The surface this antibody covers is mostly helical, with a loop at the target's N-terminus along one edge. It mixes hydrophobic and aromatic side chains with polar and charged ones. The target is a Clostridium protein containing an RNA polymerase sigma-70 region 2 domain, and the binder is an antibody Fv. Nothing here has been measured at the bench: all structures and binding outcomes are computational predictions.

Target sequence: MLENINEQVMIIKNDKERVSLFINEYKQFIIAYCNKSLKRYIDINNDDEYSIALMAFYESIKSYDISKGSFFSYAQRVIKFRLIDYYRKNKTLLNEKSIEEDKENKDKFF

Starting Fv: VH: QVQLLESGAVLARPGTSVKISCKASGFTITYYPLHWVKQRPGQGLEWIGGNYFVYDRVMYDPKFQGRVTITADTSTSTVFMELSSLRSEDTAVYYCARQNNGQLDYWGQGTLVTVSS VL: DIQMTQSPSSLSASVGDRVTITCKASQDILLLLSWYQQKPEKAPKSLIYYASMLQDGVPSRFSGSGSGTDYTLTISSLQPEDFATYYCLQSLSTPFTFGGGTKVEIK

Co-folded model of the target and the binder:
């Protein structure tokens, strides 16, 4: 019987220790996804995007069920939504030098 | 210093079984999946299966299901692979490898199994 | 099962050349792709994970890129010690599947 990541998430979602081990396995995936999606290298110590994406990934584990399809596809969509919401909430605080980068990132997510 | 030390080379006859071991050191084996990978002489890499301690599960490639058994002794930090009903195409090097960050970051030195009639 | 088609199967290049190796998956593997280097008579060595993340201790001349079904390993300036066979691996779904390998020969 083939076991995949979708089934792994269903097994562990209510076990705090197992969720922590799962996140440790995939936290570097979050960095890879953010770098690709934002077309820049994020700094995990200084960039809000990593913290937002990590929390979104955790929430994806907790809310996942088989009806949502592939876990990684679902998680990427949740991360995308949270990053879009972050940029929307911070648009009035952005300086003009970073406006073009933020517009490009929003276009990538839409 | 993560290390995976495999048992020594085996010469076996067709139709028999072989059990090889992989002793881990430098990490807690129950936190990381441990996998077995086959490589025939001059050929590529082929995944056999893996022990997912966190999920209390062992996964197998279907083409090995029924002939391969992956077990572990966590008190000695050792994983085993037993392959039964040996055939000539089972002649290969068998690697154990640790999964971390979605990839196989540390590998054993390999165990040569030779099946000859 | 997810099939991984790796190309080319072999190549020859000179020291200093830029080398590219590709893997194509039969379906979207969502960045869950890794690259390995194997020298004769030795175990494979991890190079790249999650498509683009460099494993610790791997020289920066190695890089990975791609998404969806198409992934690339690049060696920006080939060195004599890079003579080896390279494999990709998808780890989205079991059975995990390797590409067929690319043998890189130094002229």
């Amino acid at each position: 019987m083939l076991e995949n990541i979708n089934e792994q998430v269903m097994i562990i979602k209510n076990d705090k220790e197992r969720v922590s081990l799962f996140i440790n396995e995939y936290k570097q995936f979050i960095i890879a996804y953010c770098n690709k999606s934002l077309k820049r290298y994020i700094d995990i110590n200084n960039d809000d995007e990593y913290s937002i994406a990590l929390m979104a990934f955790y929430e994806s584990i907790k809310s996942y069920d088989i009806s949502k399809g592939s876990f990684f596809s679902y998680a990427q969509r949740v991360i995308k939504f949270r990053l879009i919401d972050y940029y929307r909430k911070n648009k009035t605080l952005l300086n003009e030098k970073s406006i073009e980068e933020d517009k490009e990132n929003k276009d990538k997510f839409f | 210093q993560v290390q995976l030390l495999e048992s020594g080379a085996v010469l076996a006859r067709p139709g028999t079984s072989v059990k090889i071991s992989c002793k881990a050191s430098g990490f807690t084996i129950t936190y990381y999946p441990l996998h077995w990978v086959k490589q025939r002489p001059g050929q590529g890499l082929e995944w056999i299966g893996g022990n997912y301690f966190v999920y209390d599960r062992v996964m197998y490639d279907p083409k090995f299901q029924g002939r391969v058994t992956i077990t572990a002794d966590t008190s000695t930090s050792t994983v085993f692979m037993e392959l039964s009903s040996l055939r000539s195409e089972d002649t290969a090097v068998y690697y154990c490898a640790r999964q971390n960050n979605g990839q196989l970051d540390y590998w054993g030195q390999g165990t040569l199994v030779t099946v000859s009639s | 099962d997810i099939q991984m088609t790796q190309s080319p199967s072999s190549l020859s290049a000179s020291v200093g050349d830029r080398v590219t190796i590709t893997c194509k998956a039969s379906q979207d593997i969502l960045l869950l792709l890794s690259w390995y280097q194997q020298k004769p008579e030795k175990a494979p060595k991890s190079l790249i994970y999650y498509a683009s993340m460099l494993q610790d201790g791997v020289p920066s001349r190695f890089s990975g890129s791609g998404s969806g079904t198409d992934y690339t390993l690049t060696i920006s300036s080939l060195q004599p010690e890079d003579f080896a066979t390279y494999y990709c691996l998808q780890s989205l779904s079991t059975p995990f599947t390797f590409g067929g390998g690319t043998k890189v020969e130094i002229k």

Numbering runs sequentially along each chain. Binder residues are marked HC (heavy chain) or LC (light chain), and unmarked residues are the target's. Initially, the HC CDR-H2 loop lies against Leu2, Gln8 and Arg18, while CDR-H3 hydrogen-bonds to Glu25. The LC covers the stretch from Tyr26 to Lys36, plus Phe72. Each mutant is built on, and compared with, the working design, meaning the best so far.

For HC Y55D/LC S52N, we'd expect weaker binding than the starting design's. HC Tyr55 hydrogen-bonds to Gln8 and packs against Gln8 and Ile12, whereas the short, charged aspartate holds no steady contact. LC Asn52 picks up hydrogen bonds to Ala32 and Tyr41, but CDR-H3 loses three to Glu25. The losses apparently outweigh the gains, and the starting design stays.

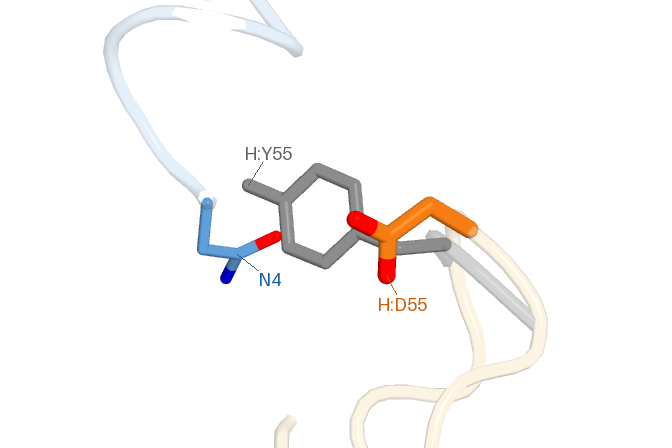
HC Y55D near Asn4, with the old binder laid onto the new pose; old side chains are gray, new ones orange and target residues blue. These views use one predicted model apiece and draw its polar contacts as dashes; the discussion ignores those that don't recur across predictions.

With HC N100G/LC Y49I, the binder is predicted to hold the target more strongly. HC position 100 only grazes Glu25 either way, and LC Ile49, in the framework, packs against Gln28 as the tyrosine does. Elsewhere, HC Tyr52 reaches Gln8 and LC Leu30 reaches Ser73, though two hydrogen bonds to Glu25 go. Smaller residues may let the loops settle, but the contacts offer no clear explanation. This becomes the working design.

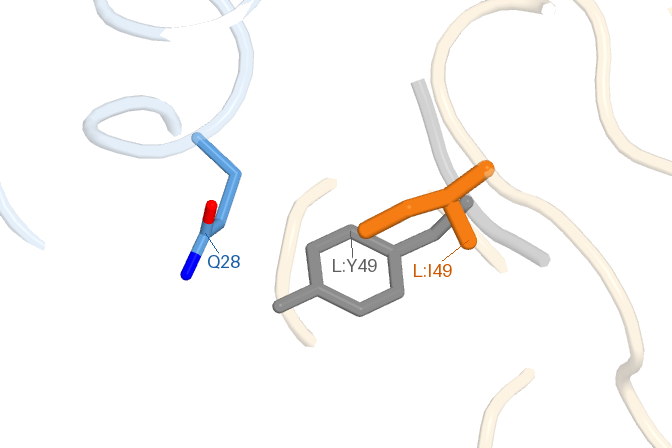
LC Y49I beside Gln28.

After HC Q99E/G100D, predicted affinity falls sharply. HC Gln99 hydrogen-bonds to Glu25 in the working design, and the mutant cannot be placed reliably on the target. Glutamate cannot donate that bond as an amide does, and two new negative charges beside Glu25 would plausibly repel it. Both substitutions are dropped.

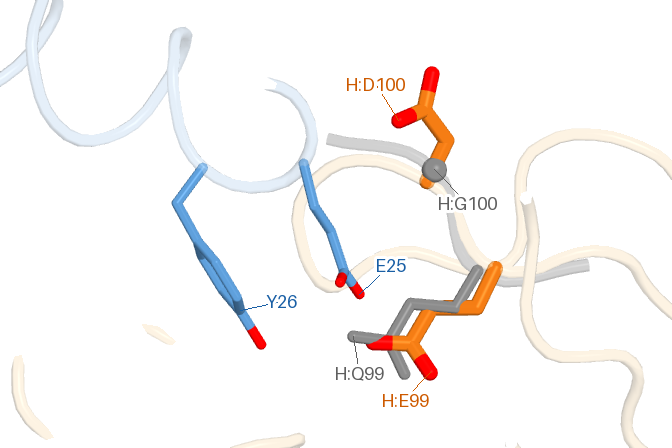
HC Q99E/G100D with Glu25 and Tyr26.

HC N101T/G102Y greatly weakens modelled binding. Beforehand, HC Asn101 packs against Gln28 and the HC Gly102 backbone hydrogen-bonds to Glu25. Afterwards the model finds no convincing arrangement. A branched residue and a large ring may not fit a loop lying so close to the helix, and neither is kept.

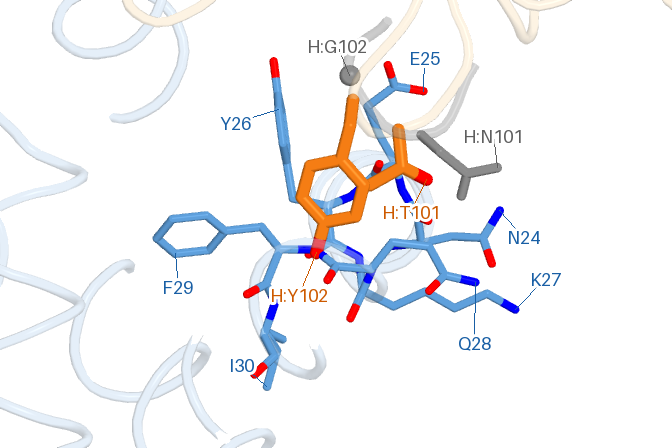
HC N101T/G102Y laid onto the earlier design's pose, with target residues Asn24 through Ile30.

For LC M53I/T94N/F96W, the predicted direction of binding is upward. LC Met53 touches Gln28, Ile31 and Ala32, while isoleucine here touches only Ala32. LC position 94 packs against Asn4 either way, and neither ring at LC position 96 makes steady contact. The benefit may be indirect, since HC Tyr55 gains Ile11, LC Tyr50 gains Tyr26 while losing Ala32, and HC Asn101 recovers its backbone bond to Glu25. All three substitutions enter the working design.

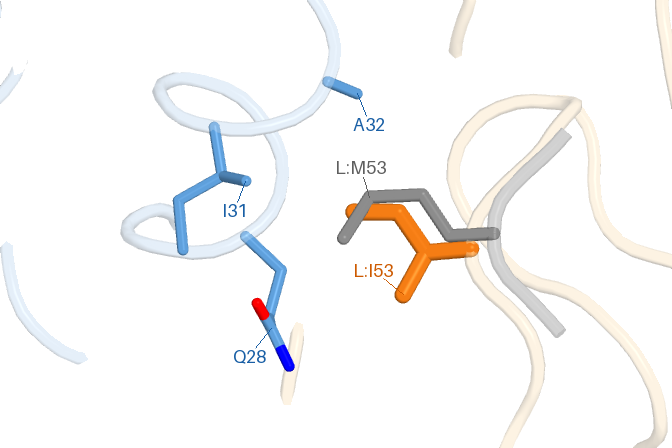
LC M53I with Gln28, Ile31 and Ala32.

We'd expect HC G100N/LC I53M/N94T to bind less well than the working design. These reversions restore the broader reach of LC Met53, and LC Tyr50 trades Tyr26 back for Ala32. Contacts at the other two positions are unchanged. Touching more residues is evidently no guarantee of improvement, so HC Gly100, LC Ile53 and LC Asn94 stay, although their separate contributions are unknown.

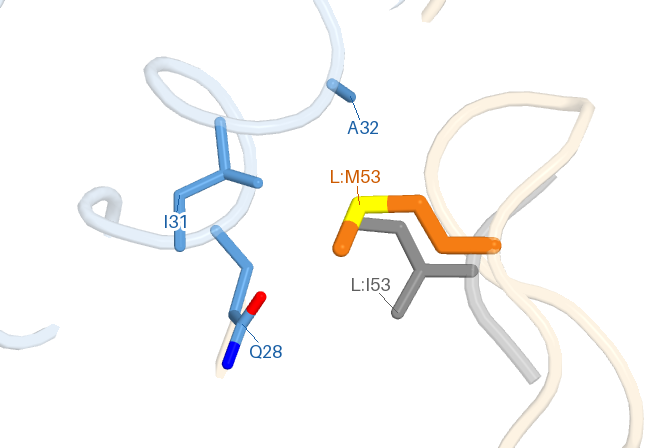
LC I53M with Gln28, Ile31 and Ala32.

If the binder receives HC T28S/Y55L, it is predicted to bind more strongly. HC position 28 has no steady contact before or after. HC Leu55 gives up the tyrosine's hydrogen bond to Gln8 and its contact with Ile11, packing instead against Gln8 and Arg18, both of which have nonpolar stretches that can suit leucine. Nearby, HC Tyr52 gains Leu2, HC Val54 gains Leu21 and HC Arg57 gains Met1. This suggests a better seating of CDR-H2 overall, even as HC Asn101 loses its bond to Glu25. Both substitutions are carried forward.

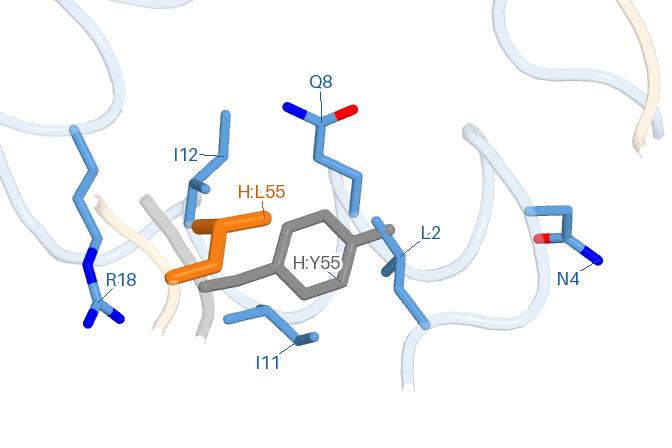
HC Y55L with Leu2, Asn4, Gln8, Ile11, Ile12 and Arg18.

With LC L31F/S52Y, affinity is expected to drop a long way. LC Leu31 packs against Tyr33 and Lys36, but phenylalanine moves to Phe29, and LC Tyr52 takes up Lys36 where serine only brushes Ala32. Across the interface, CDR-H2 loses contacts with Met1, Leu2 and Arg18. The two rings may shift the whole Fv, and the working design stands.

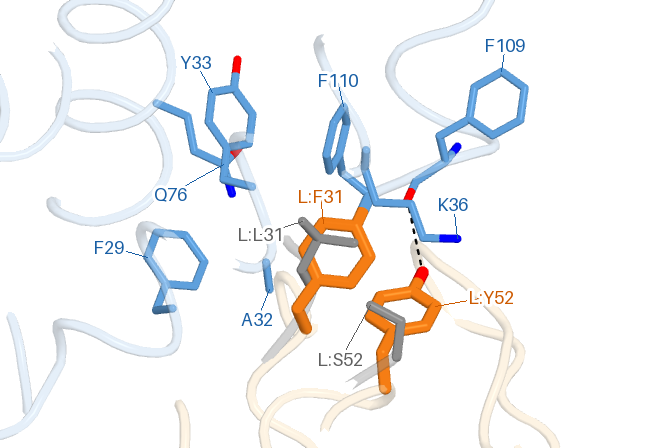
LC L31F/S52Y with target residues including Phe29, Ala32, Tyr33 and Lys36.

HC Y31H/L55F/LC L92F markedly weakens predicted binding. HC Tyr31 rests on Leu21, a contact the smaller, more polar histidine does not sustain. HC Phe55 exchanges Arg18 for Ile12, and LC Phe92 gives up the leucine's packing on Phe72, merely skimming Ser70. With hydrophobic contacts lost in several places, no single substitution can be blamed, and none is kept.

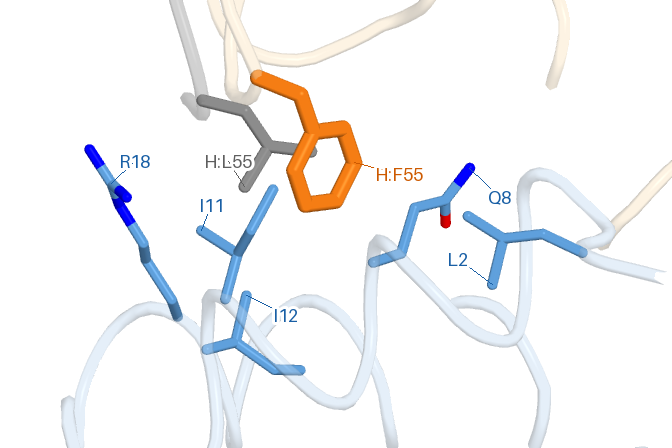
HC L55F with Leu2, Gln8, Ile11, Ile12 and Arg18.

HC Y52M/G102N moves computed binding downward. HC Met52 loses the ring's contact with Leu2 and only brushes Gln8. HC Asn102 adds packing and a hydrogen bond to Tyr26, but retains just one of the glycine's two backbone bonds to Glu25. HC Val54 and HC Leu55 also leave Arg18, so a displaced CDR-H2 may cost more than the new contacts provide. The working design is unchanged.

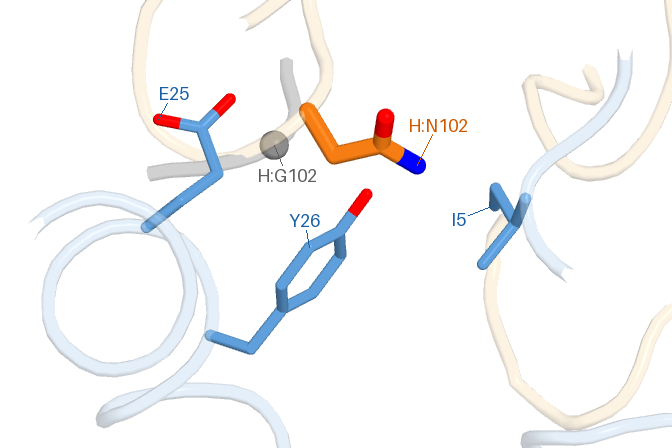
HC G102N with Ile5, Glu25 and Tyr26.

For HC Y52F/LC L31E/Y50I, we'd expect far weaker binding. The mutant has no dependable modelled position, so only the old contacts can guide us. LC Tyr50 spans Tyr26, Gln28, Phe29 and Ala32, a patch that isoleucine is probably too small to cover. LC Glu31 puts a charge where leucine meets Tyr33 and Lys36, and HC Phe52 removes a hydroxyl from the ring beside Leu2. All three are set aside.

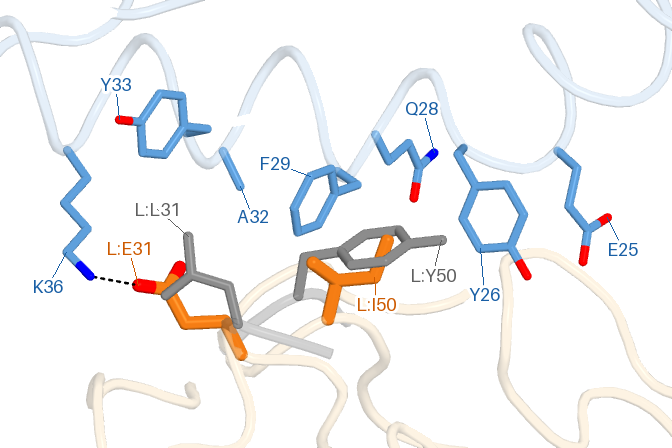
LC Y50I/L31E with target residues including Tyr26, Gln28, Phe29, Tyr33 and Lys36.

Given HC N101T/LC Y50L, the binder is predicted to bind much less strongly. Both original residues pack against Gln28, and again the model cannot settle on a complex. This fits a need for a broad ring at LC position 50, but HC N101T also appears in an earlier poor mutant, so either substitution could be responsible. Neither is retained.

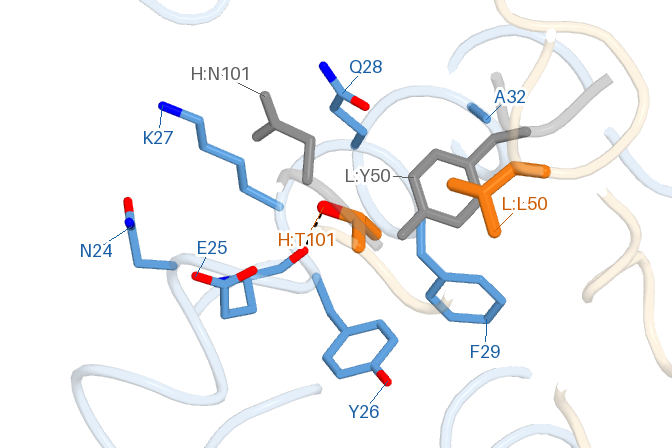
LC Y50L/HC N101T with Asn24 through Phe29, and Ala32.

Following LC L30F/N94T, expected affinity decreases steeply. LC Leu30 packs against Phe72, Ser73 and Gln76, with a backbone hydrogen bond to Gln76. Phenylalanine slides toward Ser70 and loses Gln76 entirely. LC Thr94 packs against Asn4 in place of the asparagine's bond to the Glu3 backbone. CDR-H2 again sheds contacts with Met1, Leu2 and Arg18, perhaps because changes on the LC tilt the Fv. The mutant is discarded.

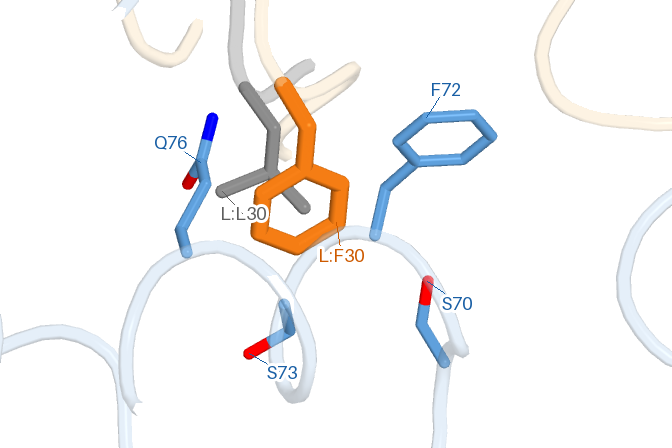
LC L30F with Ser70, Phe72, Ser73 and Gln76.

HC L55S/V58L/LC L32G greatly weakens binding in the model. HC Ser55 only skims the surface that leucine packs against, and HC Leu58 loses the valine's backbone-to-backbone bond with Leu2. LC Gly32 has no side chain to replace the leucine lying against Phe29 and Phe72. Both chains thus appear to lose a foothold, and the working design remains.

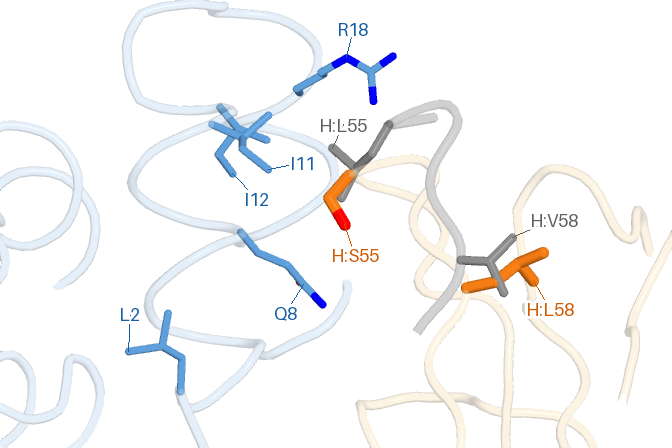
HC L55S/V58L with Leu2, Gln8, Ile11, Ile12 and Arg18.

For HC L55I/G100Y/G102V, the predicted direction is sharply downward, and no credible complex emerges. Replacing both glycines adds bulk and restricts the backbone beside Glu25, where HC Gly102 makes two hydrogen bonds. Isoleucine branches closer to the backbone than leucine and may fit Gln8 and Arg18 differently, though its own effect is hidden here. None is adopted.

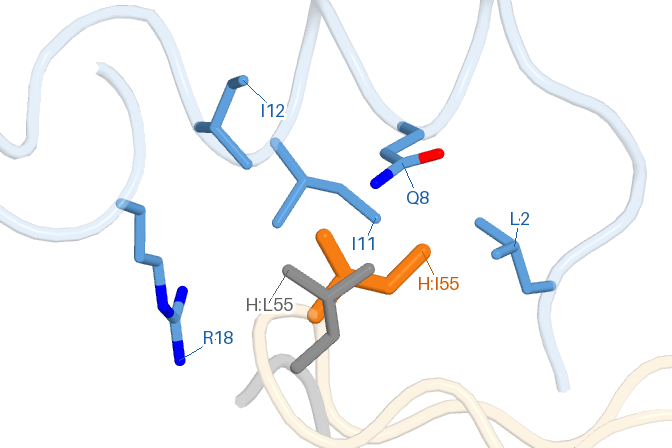
HC L55I laid onto the earlier design's pose, with Leu2, Gln8, Ile11, Ile12 and Arg18.

We'd expect LC S52G/L92F to bind much more weakly than the working design. LC Gly52 loses only a glancing contact with Ala32. LC Phe92 just grazes Ser70 and Phe72, whereas leucine packs against Phe72, and CDR-H2 loses contacts with Met1, Leu2 and Arg18. Both mutants carrying LC L92F fare poorly, which hints that the ring fits badly there. These substitutions are also left out.

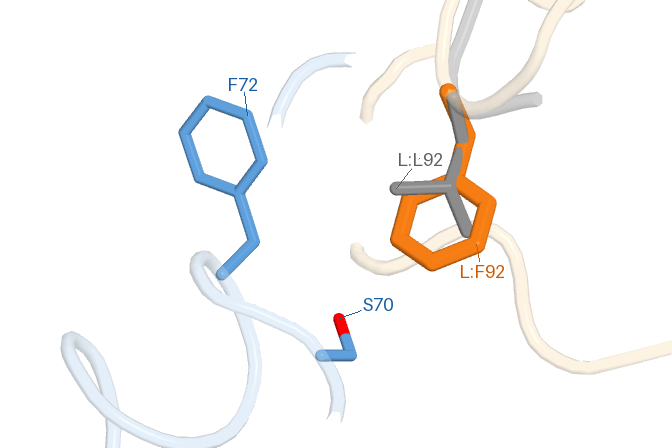
LC L92F with Ser70 and Phe72.

The best design overall carries HC T28S/Y55L/N100G and LC Y49I/M53I/T94N/F96W. It has a confidently modelled interface and is predicted to bind far better than the starting Fv.

Final sequence: VH: QVQLLESGAVLARPGTSVKISCKASGFSITYYPLHWVKQRPGQGLEWIGGNYFVLDRVMYDPKFQGRVTITADTSTSTVFMELSSLRSEDTAVYYCARQGNGQLDYWGQGTLVTVSS VL: DIQMTQSPSSLSASVGDRVTITCKASQDILLLLSWYQQKPEKAPKSLIIYASILQDGVPSRFSGSGSGTDYTLTISSLQPEDFATYYCLQSLSNPWTFGGGTKVEIK

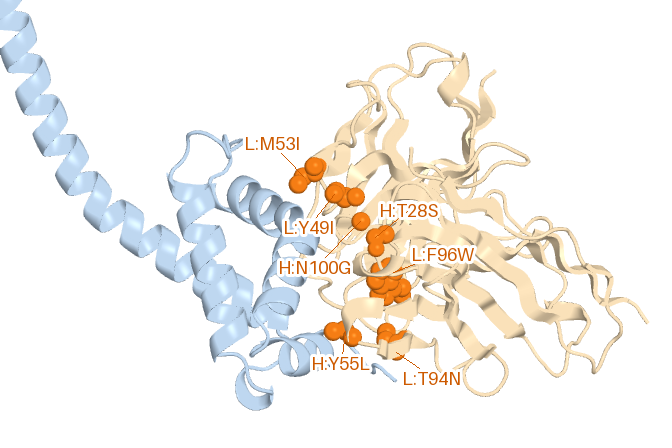
The whole final complex, with the target pale blue, the binder pale orange and side chains that differ from the start as orange spheres.

Every mutant combines substitutions, so the preferences at individual positions are inferences. Along the target's N-terminal loop and neighboring helices, the predictions favor a closely seated CDR-H2: HC Leu55 against Gln8 and Arg18, HC Tyr52 and the HC Val58 backbone against Leu2, and HC Arg57 against Met1, with HC Tyr31 and HC Val54 covering Leu21. At Glu25 they favor a compact, uncharged CDR-H3, with an amide at HC position 99, glycines at HC positions 100 and 102, and HC Asn101 beside Gln28.

On the LC, the predictions favor a broad aromatic ring at position 50 over Tyr26, Gln28, Phe29 and Ala32, flanked by isoleucines at positions 49 and 53. They also favor leucines at LC positions 30, 31, 32 and 92 against Phe29, Tyr33 and Phe72, and LC Asn94 beside Glu3. They argue against acids or bulk near Glu25, short polar residues at HC position 55, and phenylalanine in place of the contacting leucines.